Edits to a minibinder against a DUF1292 domain-containing protein

Target, a DUF1292 domain-containing protein from Eubacteriales: MESFYMQGDDKRLYFRNYNRIPDEEEYKMIMQCLKNAECVILDKKMGPYCDIIRCIYKENEFDVVRTIDGDGTFIYSDNHDVLEELEAVFKHD

Starting binder, 67 residues: GKLSEEELKEIVRFAFYTFSMLKRKYGGRLSEDEIVREVIKRVADYYGLSDEQIAQVSTRLREKINQ

The two are predicted to dock like this:
């Protein structure tokens, strides 16, 4: 799994989908990587245009934002430090 | 009436991520204000917000975007 930032935005971590796998499978792969890294998965809230999954990694909170219109999944945090840690989780492969 | 602080925080969080999605798609074609207006329209329709509640959400969303 490979992650990246968009230019000028260090608060959102996106994922490359070179193989064009379905959004559901991408989401499952992302969540499995987080579980393997021992992230804590707190709760999921379903909303109008996305689901938000609250997570914790090394005591820092982040959201996994799963879109419902085919735009895939991204990770958001106000705290960039947790995103830097998560880069290592997804950097392999 | 007005939204409680907890209701407002929840609605604004979803609005903020909806803004993120639309900005990614349309940021090169629409201004930030146009995107915010579309987000507010969608969120207001979904939650059935009154004009007063729409004002609360709009103000908080614009504050969050500018953080």
């Amino acid at each position: 799994m490979e992650s990246f930032y968009m230019q000028g935005d260090d608060k959102r971590l996106y994922f490359r989908n070179y193989n064009r796998i379905p959004d559901e499978e991408e989401y499952k792969m992302i969540m499995q990587c987080l579980k393997n890294a021992e992230c804590v998965i707190l709760d999921k809230k379903m909303g109008p245009y996305c689901d938000i999954i609250r997570c914790i990694y090394k005591e820092n909170e982040f959201d996994v934002v799963r879109t419902i219109d085919g735009d895939g999944t991204f990770i958001y945090s106000d705290n960039h430090d947790v995103l830097e840690e998560l880069e290592a989780v997804f950097k392999h492969d | 009436g007005k939204l409680s602080e907890e209701e407002l925080k929840e609605i604004v969080r979803f609005a903020f991520y909806t803004f993120s999605m639309l900005k990614r798609k349309y940021g090169g074609r629409l201004s930030e204000d146009e995107i915010v207006r579309e987000v507010i329209k969608r969120v207001a329709d979904y939650y059935g917000l009154s004009d007063e509640q729409i004002a609360q959400v709009s103000t908080r969303l614009r504050e969050k975007i500018n953080q």

The target site comprised a largely hydrophobic strand surface (Cys50, Ile52, Val65, Phe74, Tyr76), a Gly47–Pro48–Tyr49 loop, and charged residues including Arg12, Lys45, Asp63, Asp69 and Asp71. Binder helix 1 lay across this site, while helix 2 met the loop. All structures and effects on binding described here were computed, and none was measured in a laboratory. Each trial edited the baseline, meaning the best design up to that point.

1. F14Q+G48E was computed to be favorable and became the baseline. In helix 1, binder Phe14 had rested against target Lys45 through Pro48, Cys50 and Ile52. Gln14 covered less of this patch but hydrogen-bonded to the Cys50 backbone. Binder loop position 48 made no lasting target contact either way, so the new bond was a plausible cause, though neither edit was tested alone.

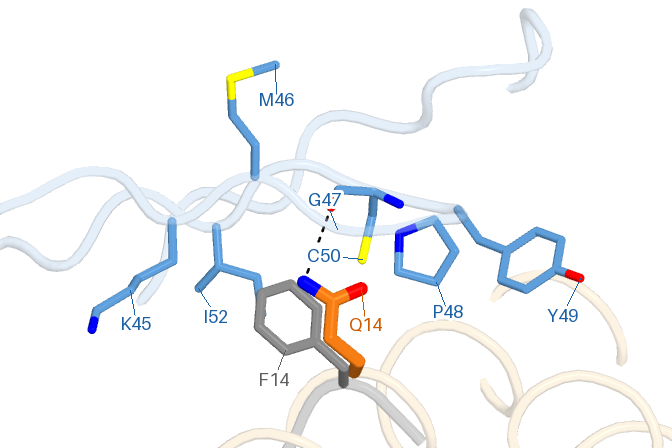
F14Q beside target Lys45 through Cys50 and Ile52, with the old side chain gray, the new one orange and target residues blue. These views use one predicted model apiece and draw its polar contacts as dashes; some don't hold up in repeat predictions, and the text doesn't count them.

2. S20T+Q67N left the modelled interface about level and was not kept. Binder Thr20 preserved serine's hydrogen bond to target Arg12 and also reached Phe74, while the binder's terminal Asn67 formed a backbone hydrogen bond with target Lys11. These additions brought no evident benefit.

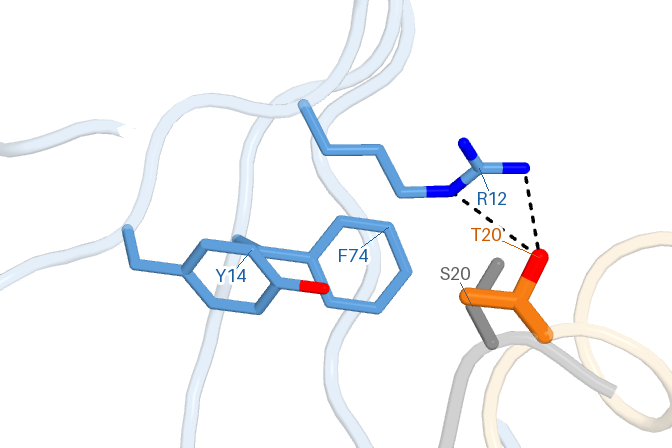
S20T with target Arg12, Tyr14 and Phe74.

3. Y17D+Y47F was computed to be strongly unfavorable and was dropped. Binder Tyr17 had lain against target Ile52, Val65, Phe74 and Tyr76 and hydrogen-bonded to Asp63; binder Tyr47, in helix 2, had touched target Pro48. The variant could not be placed reliably. A carboxylate facing hydrophobic residues and another aspartate was a likely problem, but Y47F may have contributed.

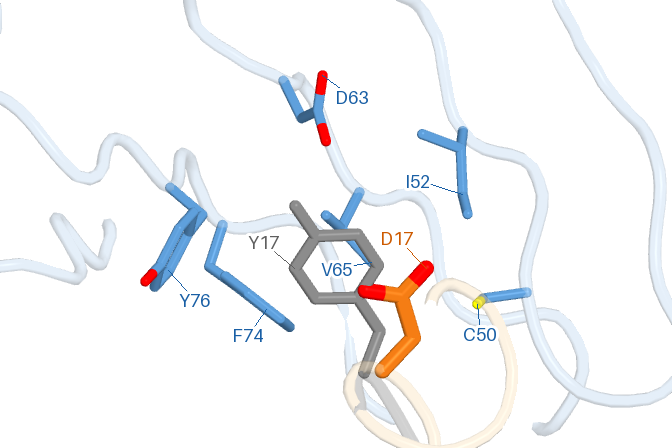
Y17D, laid onto the earlier design's pose, with target Ile52, Asp63, Val65, Phe74 and Tyr76.

4. K25L was computed to be neutral, and the baseline stood. Binder Lys25 had formed salt bridges with target Asp69 and Asp71, whereas leucine found no steady partner. Among other shifts, binder Arg24 left target Tyr14 and paired with Asp71, which may have offset the loss.

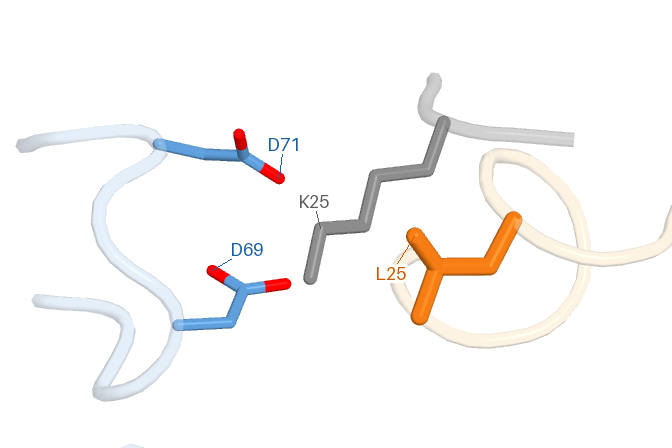
K25L with target Asp69 and Asp71.

5. With R42I, the modelled interface improved, and the edit was carried forward. In helix 2, binder Arg42 had contacted target Tyr49; Ile42 met Pro48 as well. A compact hydrophobic side chain probably suited these rings better than a long, charged one. Helix 1 contacts also shifted: binder Gln14 gained a hydrogen bond to the target Lys45 backbone, and binder Lys25 lost its salt bridge with target Asp71.

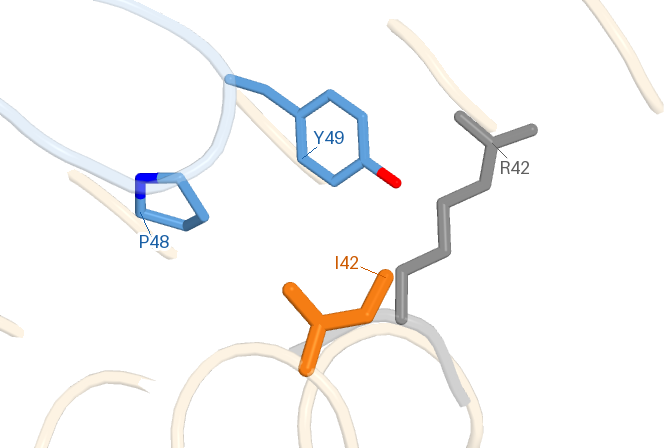
R42I with target Pro48 and Tyr49.

6. R13Y+Y47K made the modelled interface deteriorate sharply and was discarded. Binder Arg13 had paired with target Asp63, close to the like charge of Arg54, while binder Tyr47 had only grazed target Met46 through Pro48. No dependable binding arrangement emerged, so the effects of a ring at 13 and a charge at 47 could not be separated.

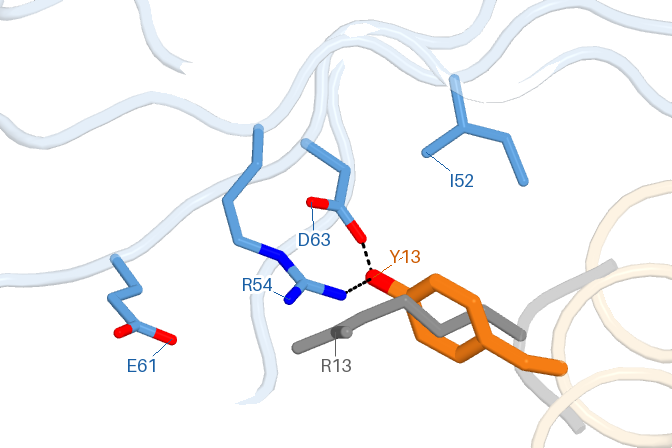
R13Y with target Ile52, Arg54, Glu61 and Asp63.

7. M21I was computed to be favorable and joined the baseline. Binder Met21 had contacted target Tyr49 and Asp69, whereas Ile21 nestled against Tyr49, Cys50 and Thr67. The branched, less flexible side chain may have fitted this uncharged patch better. Nearby, binder Leu22 reached target Tyr49, and binder Lys25 replaced Arg24 as the partner of target Asp71.

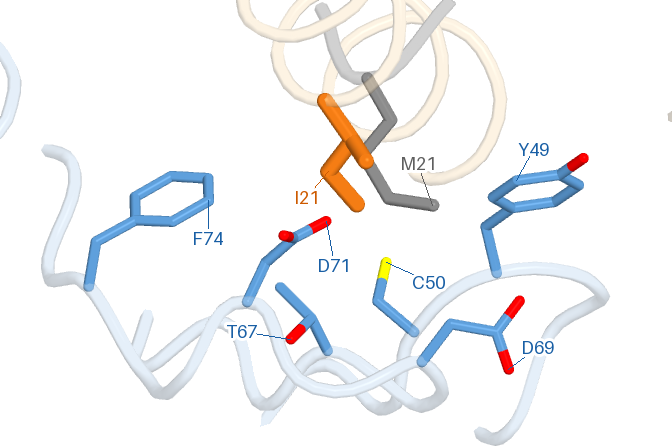
M21I with target Tyr49, Cys50, Thr67 and Asp69.

8. R24H+K64H was computed to be unfavorable and was set aside. Binder Arg24 had leaned on target Met6 and Tyr14, and binder Lys64, in helix 3, had brushed target Tyr76 and Asp78. Neither histidine held a target contact. Reduced reach or positive charge at either position could have been responsible.

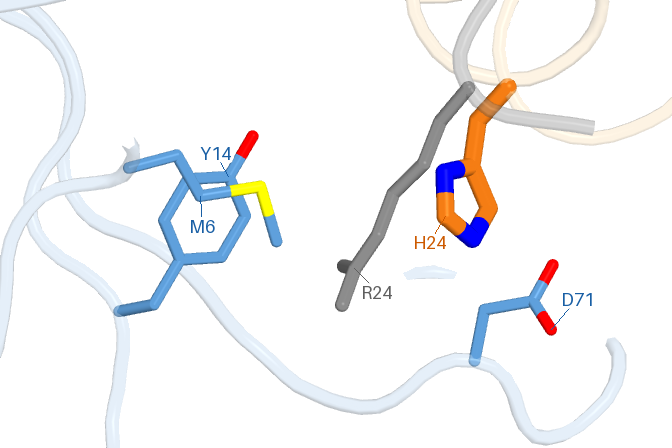
R24H with target Met6, Tyr14 and Asp71.

9. With Y17F, the modelled interface deteriorated, so tyrosine stayed. Binder Phe17 touched the same target residues but could not hydrogen-bond to Asp63. Because only the hydroxyl was removed, the result suggested that this bond added something the ring alone could not supply.

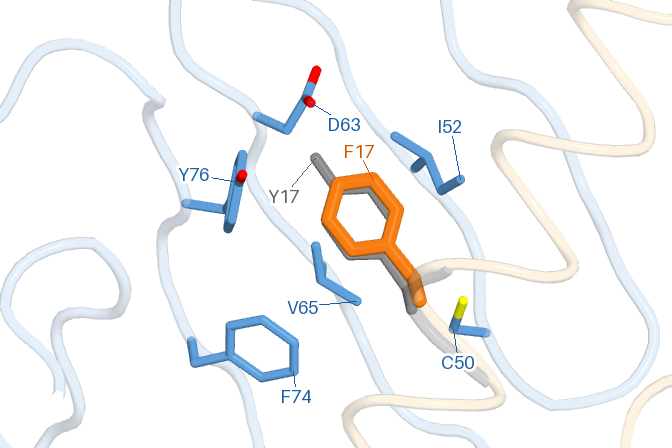
Y17F with target Ile52, Asp63, Val65, Phe74 and Tyr76.

10. R13A+R24V made no appreciable computed difference and was not adopted. Binder Ala13 lost the salt bridge to target Asp63 and scarcely reached Ile52, while binder Val24 lost contact with target Met6 and Tyr14. Relief of repulsion from target Arg54 may have compensated. The arginines appeared dispensable together, so their lost contacts alone did not readily explain trials 6 and 8.

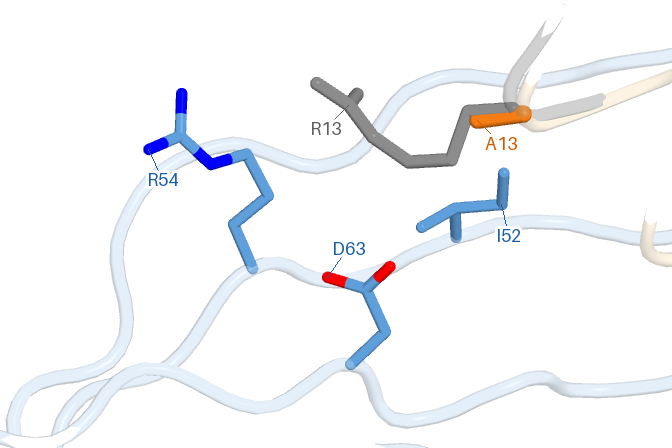
R13A with target Ile52, Arg54 and Asp63.

11. F16M was computed to be unfavorable, leaving the baseline in place. Binder Phe16 had rested against target Tyr76, but methionine made no lasting target contact. A rigid aromatic ring probably met that tyrosine better than a flexible chain could.

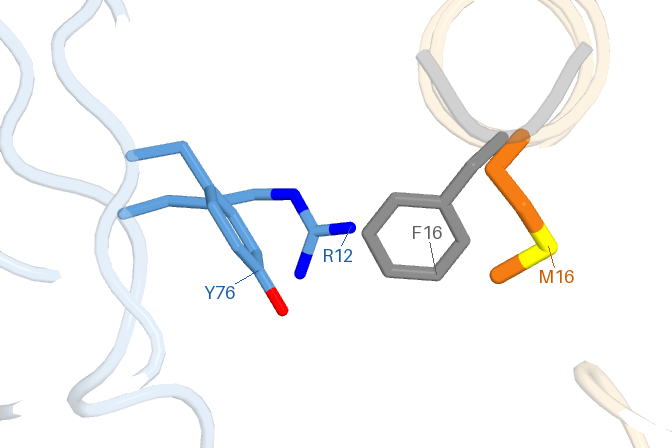
F16M with target Arg12 and Tyr76.

12. E7K+Y46W improved the modelled interface, and both edits were kept. In helix 2, binder Trp46 lay against target Gly47 and Pro48, as tyrosine had, and its broader ring may have covered the loop more fully. Binder position 7 had no steady target contact before or after, although its charge reversal could have acted indirectly. The contacts did not settle which edit mattered.

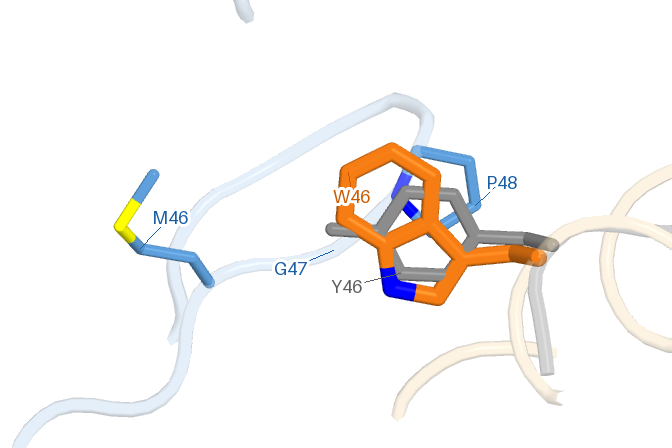
Y46W with target Met46, Gly47 and Pro48.

13. Q14F, restoring the starting residue, was computed to be unfavorable and was rejected. Binder Phe14 touched more of the target, including Met46, Gly47 and Cys50, but lost glutamine's hydrogen bond to the target Lys45 backbone. This isolated position 14 and suggested that the polar bond was worth more than wider hydrophobic contact.

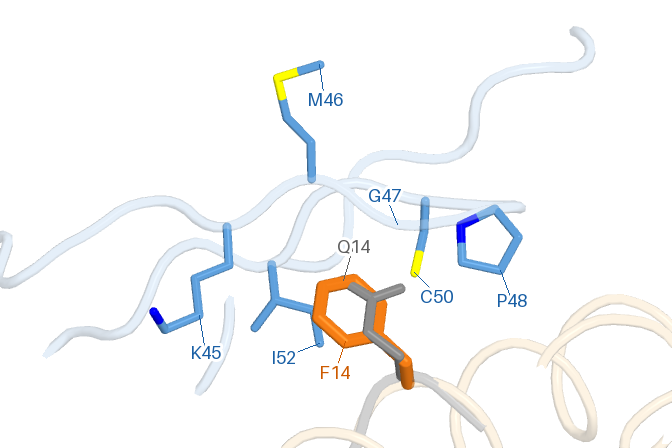
Q14F with target Lys45 through Pro48, Cys50 and Ile52.

14. Under Q14E, the modelled interface deteriorated greatly, and glutamine remained. Binder Glu14 contacted target Gly47, Pro48 and Ile52 without a backbone hydrogen bond. Glutamate resembles glutamine in shape but lacks its amide donor, and an unpaired charge at the interface may explain why it fared worse than phenylalanine.

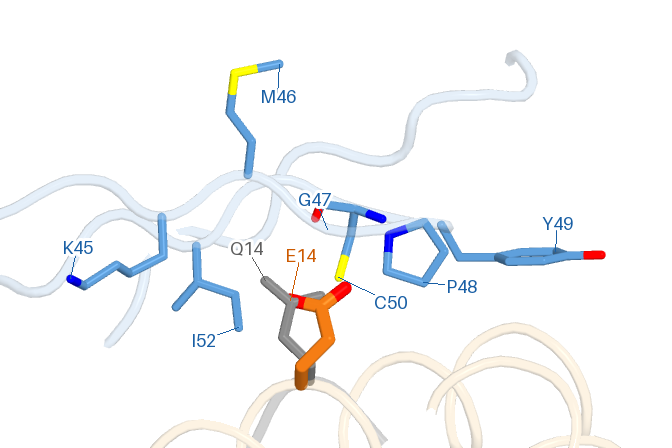
Q14E with target Lys45 through Cys50 and Ile52.

15. F16Y+V43M was computed to be roughly neutral and was not retained. Binder Tyr16 stayed against target Tyr76 and added a hydrogen bond to Arg12, while binder Met43, in helix 2, met target Pro48 more fully than valine had. The result fitted a preference for an aromatic ring at 16, with no net gain from the extra contacts.

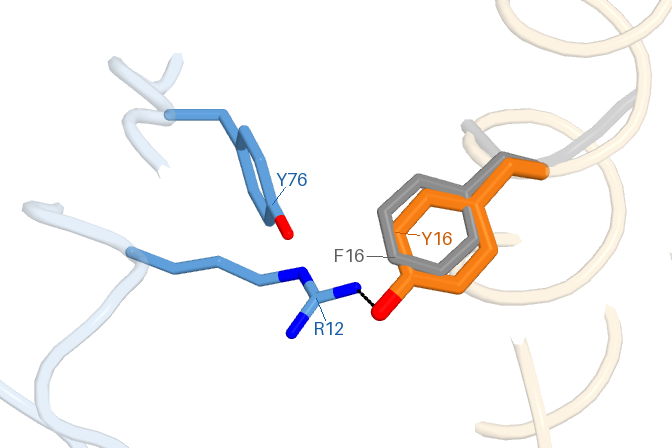
F16Y with target Arg12 and Tyr76.

16. K9E left the modelled interface essentially unchanged, and the baseline held. Neither side chain at this binder helix 1 position engaged the target, which probably explained the tolerance of a charge reversal.

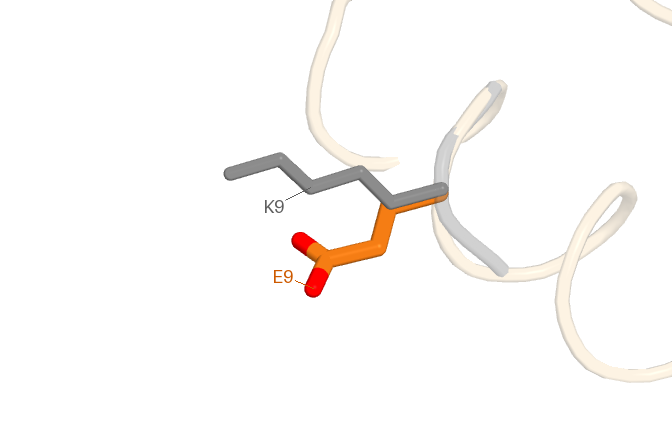
K9E, with no target residue close enough to be drawn.

The best design came from trial 12 and carried E7K+F14Q+M21I+R42I+Y46W+G48E. Its interface was confidently modelled and was computed to be far more favorable than the starting one.

Final binder: GKLSEEKLKEIVRQAFYTFSILKRKYGGRLSEDEIVREVIKIVADWYELSDEQIAQVSTRLREKINQ

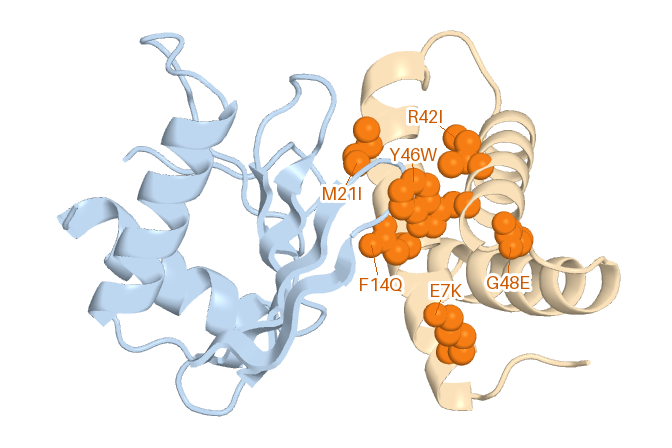
The final complex, with the target pale blue, the binder pale orange and side chains that differ from the start as orange spheres.

Overall, the predictions favored a binder whose helix 1 combined hydrophobic fit with specific hydrogen bonds. That meant Tyr17 to cover the target strands and bond to Asp63, a neutral Gln14 to bond to the target backbone, an aromatic ring at 16 against target Tyr76, and Ile21 against target Tyr49, Cys50 and Thr67. On binder helix 2, they favored hydrophobic cover for the target's Gly47–Tyr49 loop, from Ile42 and possibly Trp46. Salt bridges from binder positions 13 and 25 appeared replaceable. The single changes to avoid in the binder were glutamate or phenylalanine at 14, methionine at 16 and loss of the hydroxyl at 17. Y17D+Y47F, R13Y+Y47K and R24H+K64H were also disfavored, though they were assessed only as pairs.